# Reshaping a minibinder against CheW

The binder covers a patch of strands and loops on the chemotaxis protein CheW from Paenibacillus, where nonpolar side chains lie among charged ones. It has 67 residues and meets this surface with two helices and their connecting loop.

Target sequence: MSAPMRYVQFGIGGESYAIPIQEVSEIIRVQAITAIPAGREDMIGVIELREKVVPIISLRKAFGLPDVPPMKQARIVVVRRGMEHIGIVVDCVYKIANVSGITASPERFGRRNGHYLSGMCLTDMGMVALLDMDRLLLHG

Starting binder: SEKERDENITESFKILMELFKNLVIPEYAEEYLEIVIEKFAGNEETKAKMRKLAKEFLKKEAEAAKQ

Computed backbone of the complex, before any changes:
Amino acid sequence: MSAPMRYVQFGIGGESYAIPIQEVSEIIRVQAITAIPAGREDMIGVIELREKVVPIISLRKAFGLPDVPPMKQARIVVVRRGMEHIGIVVDCVYKIANVSGITASPERFGRRNGHYLSGMCLTDMGMVALLDMDRLLLHG
Amino acid sequence: SEKERDENITESFKILMELFKNLVIPEYAEEYLEIVIEKFAGNEETKAKMRKLAKEFLKKEAEAAKQ
């Protein structure tokens, strides 16, 4: 594992999560979201960002957590997947962390949100769950 | 410029429709697309372009569902 892996570390419901920095286009403050009925509860609407329409997913709703107003520290982490841009609302963003390359078991440990996770990694702040955007988008 | 913005919004809309089966339950698809068009298209010409794209997309999705 030659190159250091850098991750954006963020919080949802008091738990830490991370995604690879290469998947993050930008991190912005929560702004007005145009609500759209989508049938999927975690798909809460869209925003315009840099002349693109970006769909917004609430991770609290995806994880089955209580629906609360966004905290002051809440952010939208804009994820890029090829040509696609998707925003995820998180409670806060902690930092960009270096990872020592520990590959955690793929087992989900009986958590509701376990099937959205691709594994665990070790950071200087401890163990952090890795969010899998493909699984999040596929599952509602 | 407004022309450049309109082109970028239209391209983004095409990409959004590719995500569509993961983000929106099919029963809501037409309403979802119409709200996006009304909210973000800057003029009637752009709305017409986007509606044409949405109509073709929905027709293709309806045909695929029959298979």

All structures and outcomes here come from computational prediction rather than measurement. Each mutant carries a replacement in the binder and is compared with the parent sequence, the best design up to that point.

## F40->R

Problem: How does F40->R fare against the parent sequence?

Solution: It fares far worse in the prediction. F40, on helix 2, rests against target V46, I47, E48 and V53, and the mutant cannot be placed reliably. This largely nonpolar patch probably resists a buried charge.

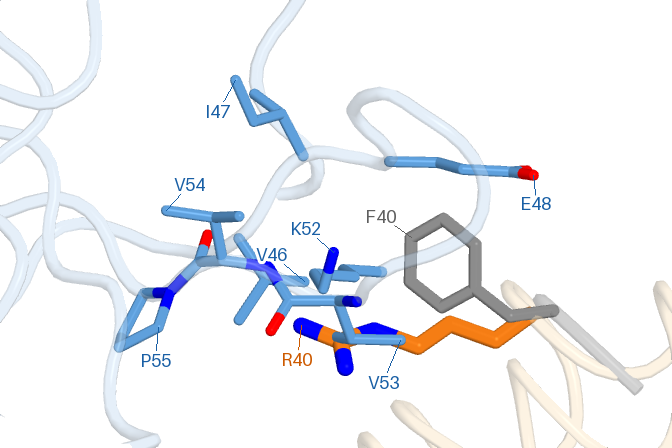
F40->R overlaid on the parent pose near target V46 and V53, with the old side chain gray, the new orange and target residues blue. Dashes in these pictures mark polar contacts in a single prediction; some don't hold up in repeat predictions, and the text doesn't count them.

## I9->P

Problem: Would swapping in I9->P be an upgrade?

Solution: No, a large predicted downgrade. I9 touches target E48, E51 and K52, whereas proline yields no dependable complex, plausibly because it disrupts helix 1.

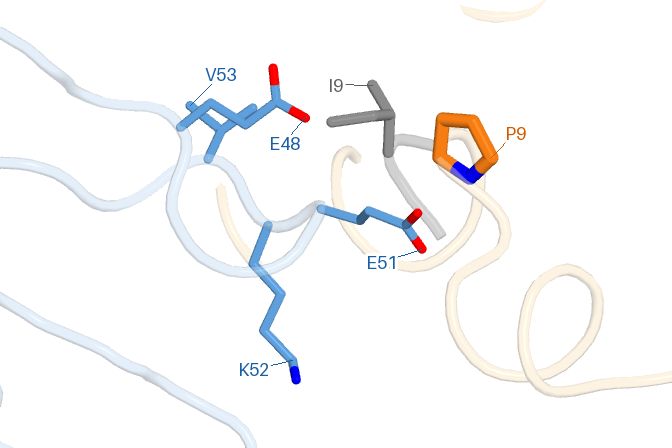
I9->P overlaid on the parent pose beside target E48, E51 and K52.

## F40->K

Problem: Does F40->K reduce the binder's hold?

Solution: Yes, the modelled hold is greatly reduced, and the docking becomes uncertain. Like arginine, lysine presumably brings charge where target V46, I47 and V53 favor a nonpolar partner.

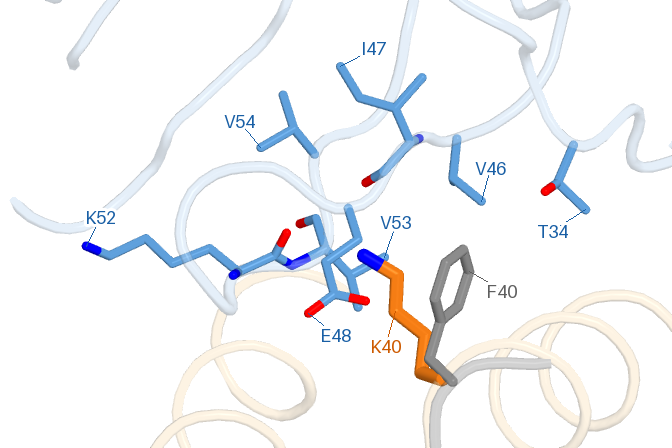
F40->K overlaid on the parent pose near target V46, I47 and V53.

## I15->R

Problem: Is binding lost with I15->R?

Solution: No, predicted binding is preserved. On helix 1, I15 meets target M83 and E84. Arginine keeps only M83, perhaps through its hydrocarbon stem, and is not retained.

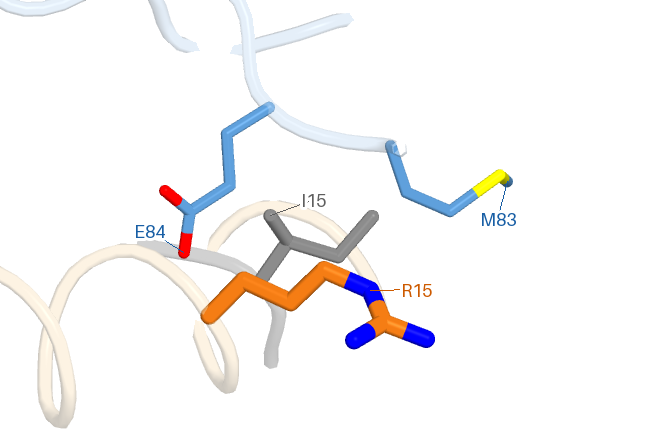
I15->R beside target M83 and E84.

## I25->A

Problem: What happens to affinity when I25->A is introduced?

Solution: Predicted affinity rises sharply, and A25 joins the parent sequence. This loop residue gives up contact with target G39 but keeps its backbone hydrogen bond to the backbone of target A38, while binder L23 gains target M43. A smaller side chain may let the loop settle more comfortably.

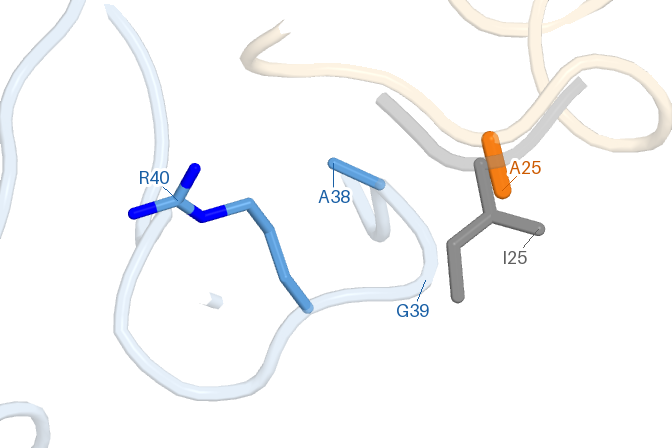
I25->A beside target A38, G39 and R40.

## S12->V

Problem: How does the S12->V mutant compare with the parent sequence?

Solution: It is predicted to fare far worse. S12, on helix 1, lies against target K52 and hydrogen-bonds to the backbone of target V53. Valine gives no trustworthy pose, probably because it adds bulk and lacks the hydroxyl.

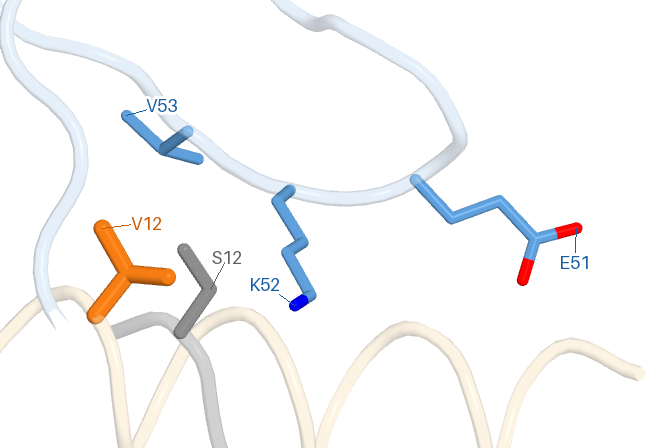
S12->V near target E51, K52 and V53.

## V24->T

Problem: Suppose V24->T is swapped in. Is that an upgrade?

Solution: No, a computed downgrade. Both loop residues touch target A38, and contacts elsewhere are both gained and lost. Added polarity may be unwelcome, but the contacts offer no clear cause.

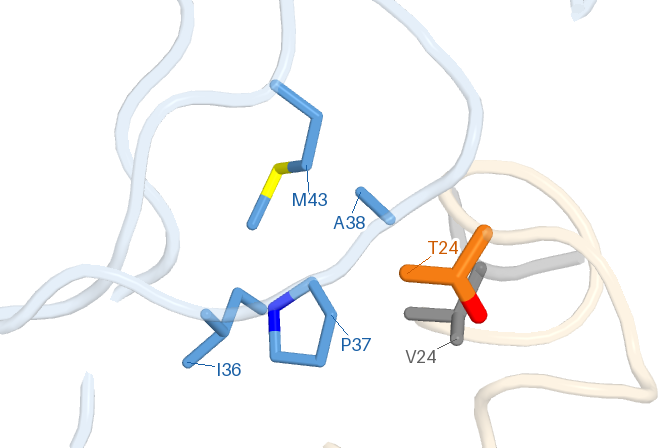
V24->T near target P37, A38 and M43.

## Y32->I

Problem: Does Y32->I loosen the hold on CheW?

Solution: No, the expected hold is about the same. Y32, on helix 2, covers target I36, A38, M43 and V46, while isoleucine covers I36, P37 and A38. The ring seems dispensable, though the parent sequence stays unchanged.

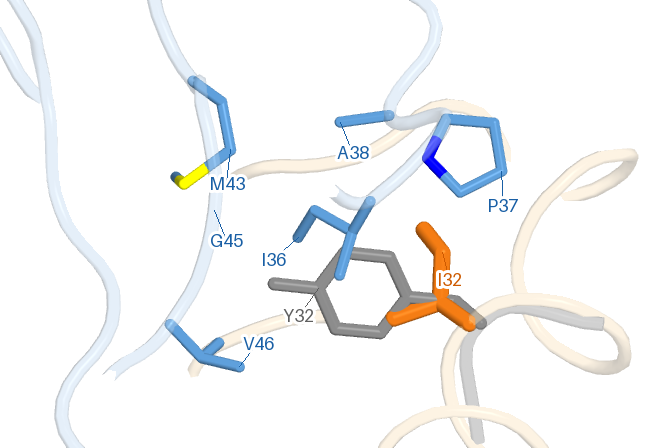
Y32->I among target I36, P37, A38 and M43.

## F40->L

Problem: Does F40->L cost any binding?

Solution: Yes, predicted binding declines steeply. Leucine keeps target V53 but loses V46, I47 and E48. Being nonpolar is apparently insufficient without the reach to span this patch.

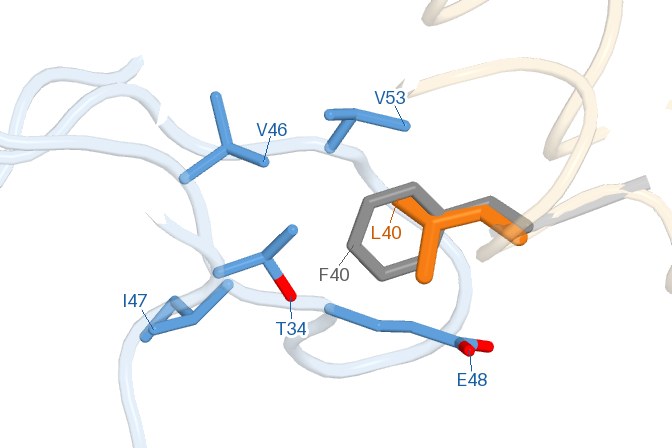
F40->L near target V46, I47, E48 and V53.

## F40->P

Problem: How does affinity respond to F40->P?

Solution: Computed affinity falls sharply, and no convincing complex emerges. Proline probably cannot cover the target surface around I47 and V53, and may also distort helix 2.

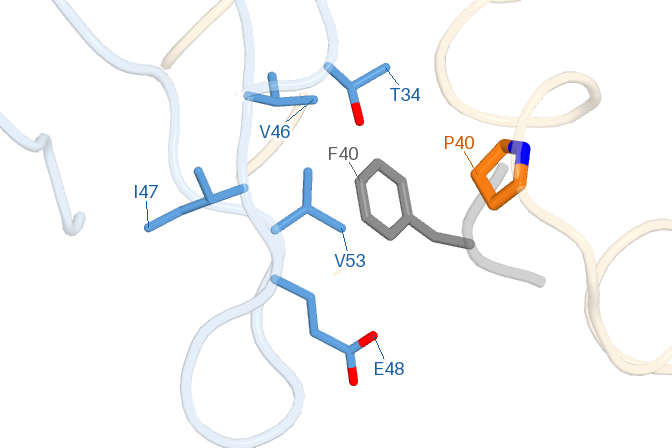
F40->P overlaid on the parent pose near target I47 and V53.

## Y32->S

Problem: How does Y32->S fare against the parent sequence?

Solution: It fares better in the prediction, so the parent sequence now carries I25->A/Y32->S. Serine gives up target A38, M43 and V46, keeps I36, and hydrogen-bonds to the backbone of P37. That bond, which neither tyrosine nor isoleucine makes, may explain the gain.

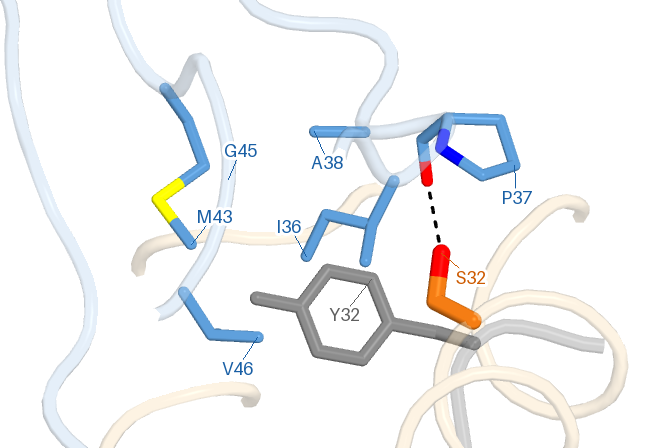
Y32->S among target I36, P37, M43 and V46.

## L16->R

Problem: Would L16->R be an upgrade for binding?

Solution: No, a severe downgrade is predicted. L16, on helix 1, sits against target V53 and P55. Arginine instead touches target E84 and hydrogen-bonds to H85 and the backbones of V53 and M83. These bonds apparently cannot repay the loss of nonpolar packing.

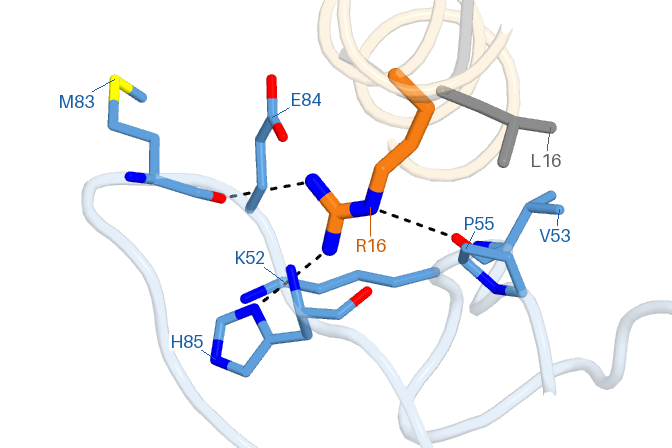
L16->R among target V53, P55, M83 and H85.

## V36->W

Problem: Does V36->W weaken the binder's hold?

Solution: Yes, the modelled hold is much weaker. V36, on helix 2, nestles against target V46 and V53, whereas tryptophan finds no lasting contact with CheW. It is probably too large for the space.

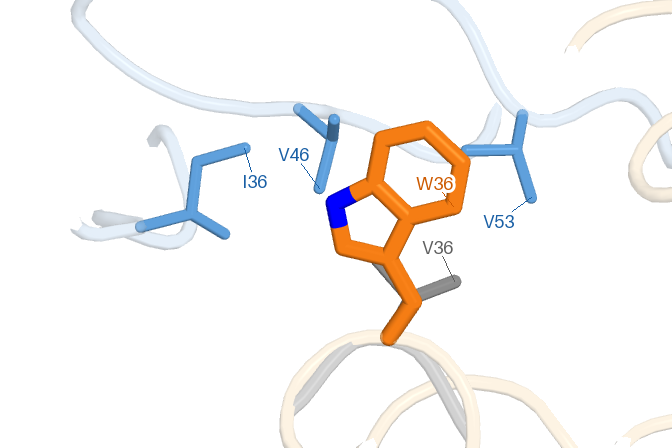
V36->W near target I36, V46 and V53.

## N8->K

Problem: Is binding lost with N8->K?

Solution: No, it is preserved in the prediction. On helix 1, a hydrogen bond to target E51 becomes a salt bridge with some packing. The trade appears even, and N8 stays.

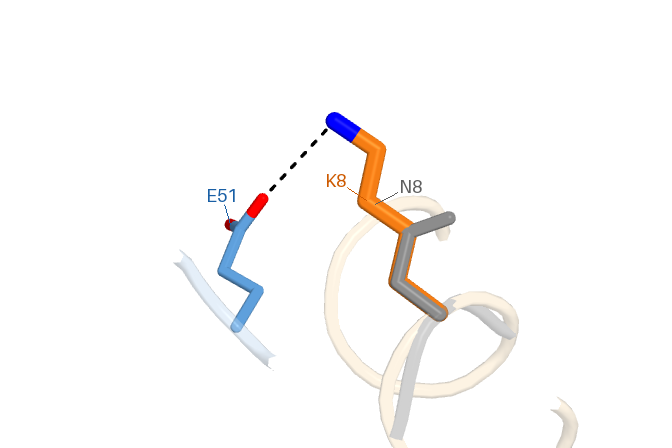
N8->K beside target E51.

## N22->I

Problem: What happens to affinity with N22->I?

Solution: Predicted affinity holds steady. The hydrogen bond to target R40 uses the binder's backbone and survives the replacement. A new contact with target L138 brings no evident benefit, so N22 remains.

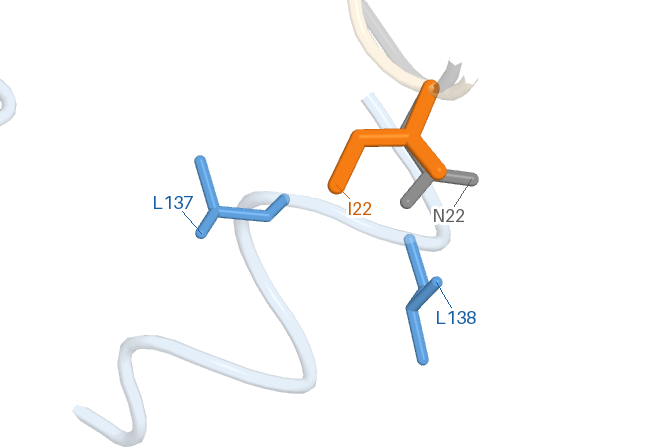
N22->I beside target L137 and L138.

## Y28->L

Problem: How does Y28->L compare with the parent sequence?

Solution: It is computed to fare about equally and is not adopted. Leucine, on helix 2, keeps target P37 and A38 but loses G39, suggesting that tyrosine's extra reach matters little.

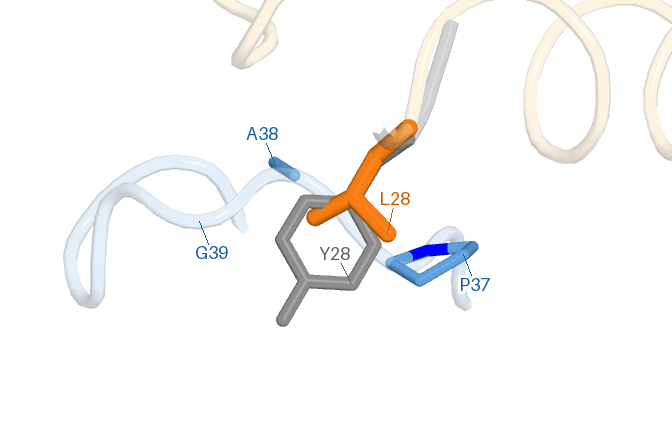
Y28->L beside target P37, A38 and G39.

## F40->M

Problem: Suppose F40->M is swapped in. Is that an upgrade?

Solution: No, the prediction is more of a wash, and F40 stays. Methionine loses target T34 and V46 but retains I47, E48 and V53. Its long, flexible, uncharged side chain seems to reach where leucine cannot.

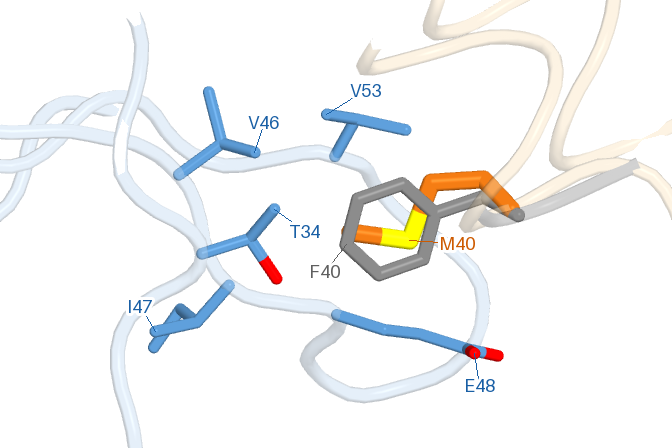
F40->M near target I47, E48 and V53.

## S32->D

Problem: Does S32->D reduce the hold on the target?

Solution: Yes, the predicted hold is reduced. Aspartate touches target I36 and P37 but loses the hydrogen bond to the P37 backbone. That carbonyl needs a donor, which charged aspartate lacks, a likely reason for the decline.

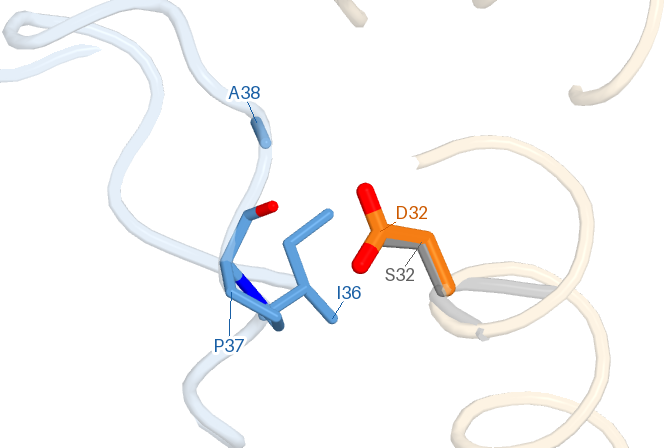
S32->D beside target I36, P37 and A38.

## What CheW wants from a binder

The best design carries I25->A/Y32->S and is predicted to bind far better than the starting binder.

Final sequence: SEKERDENITESFKILMELFKNLVAPEYAEESLEIVIEKFAGNEETKAKMRKLAKEFLKKEAEAAKQ

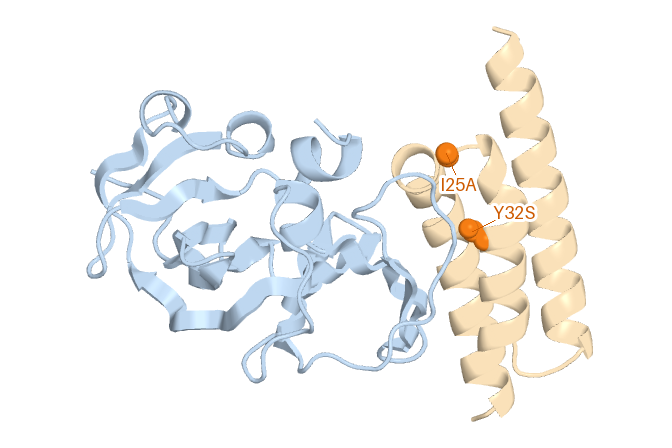
The final complex, with the target pale blue, the binder pale orange and the I25->A/Y32->S side chains as orange spheres.

The predictions favor well-fitted nonpolar side chains over the target's strands: leucine at binder position 16, compact valine at 36, and phenylalanine or methionine at 40. They also favor small residues that hydrogen-bond to the target's backbone, with serine at 12 and 32 bonding to target V53 and P37, and alanine at 25 pairing its own backbone with target A38. Binder positions 8, 15, 22 and 28 tolerate the replacements tried, without gain.

The predictions disfavor positive charge at binder positions 16 and 40, proline at 9 or 40, leucine at 40, tryptophan at 36 and valine at 12. Threonine at 24 and aspartate at 32 carry smaller but clear predicted costs.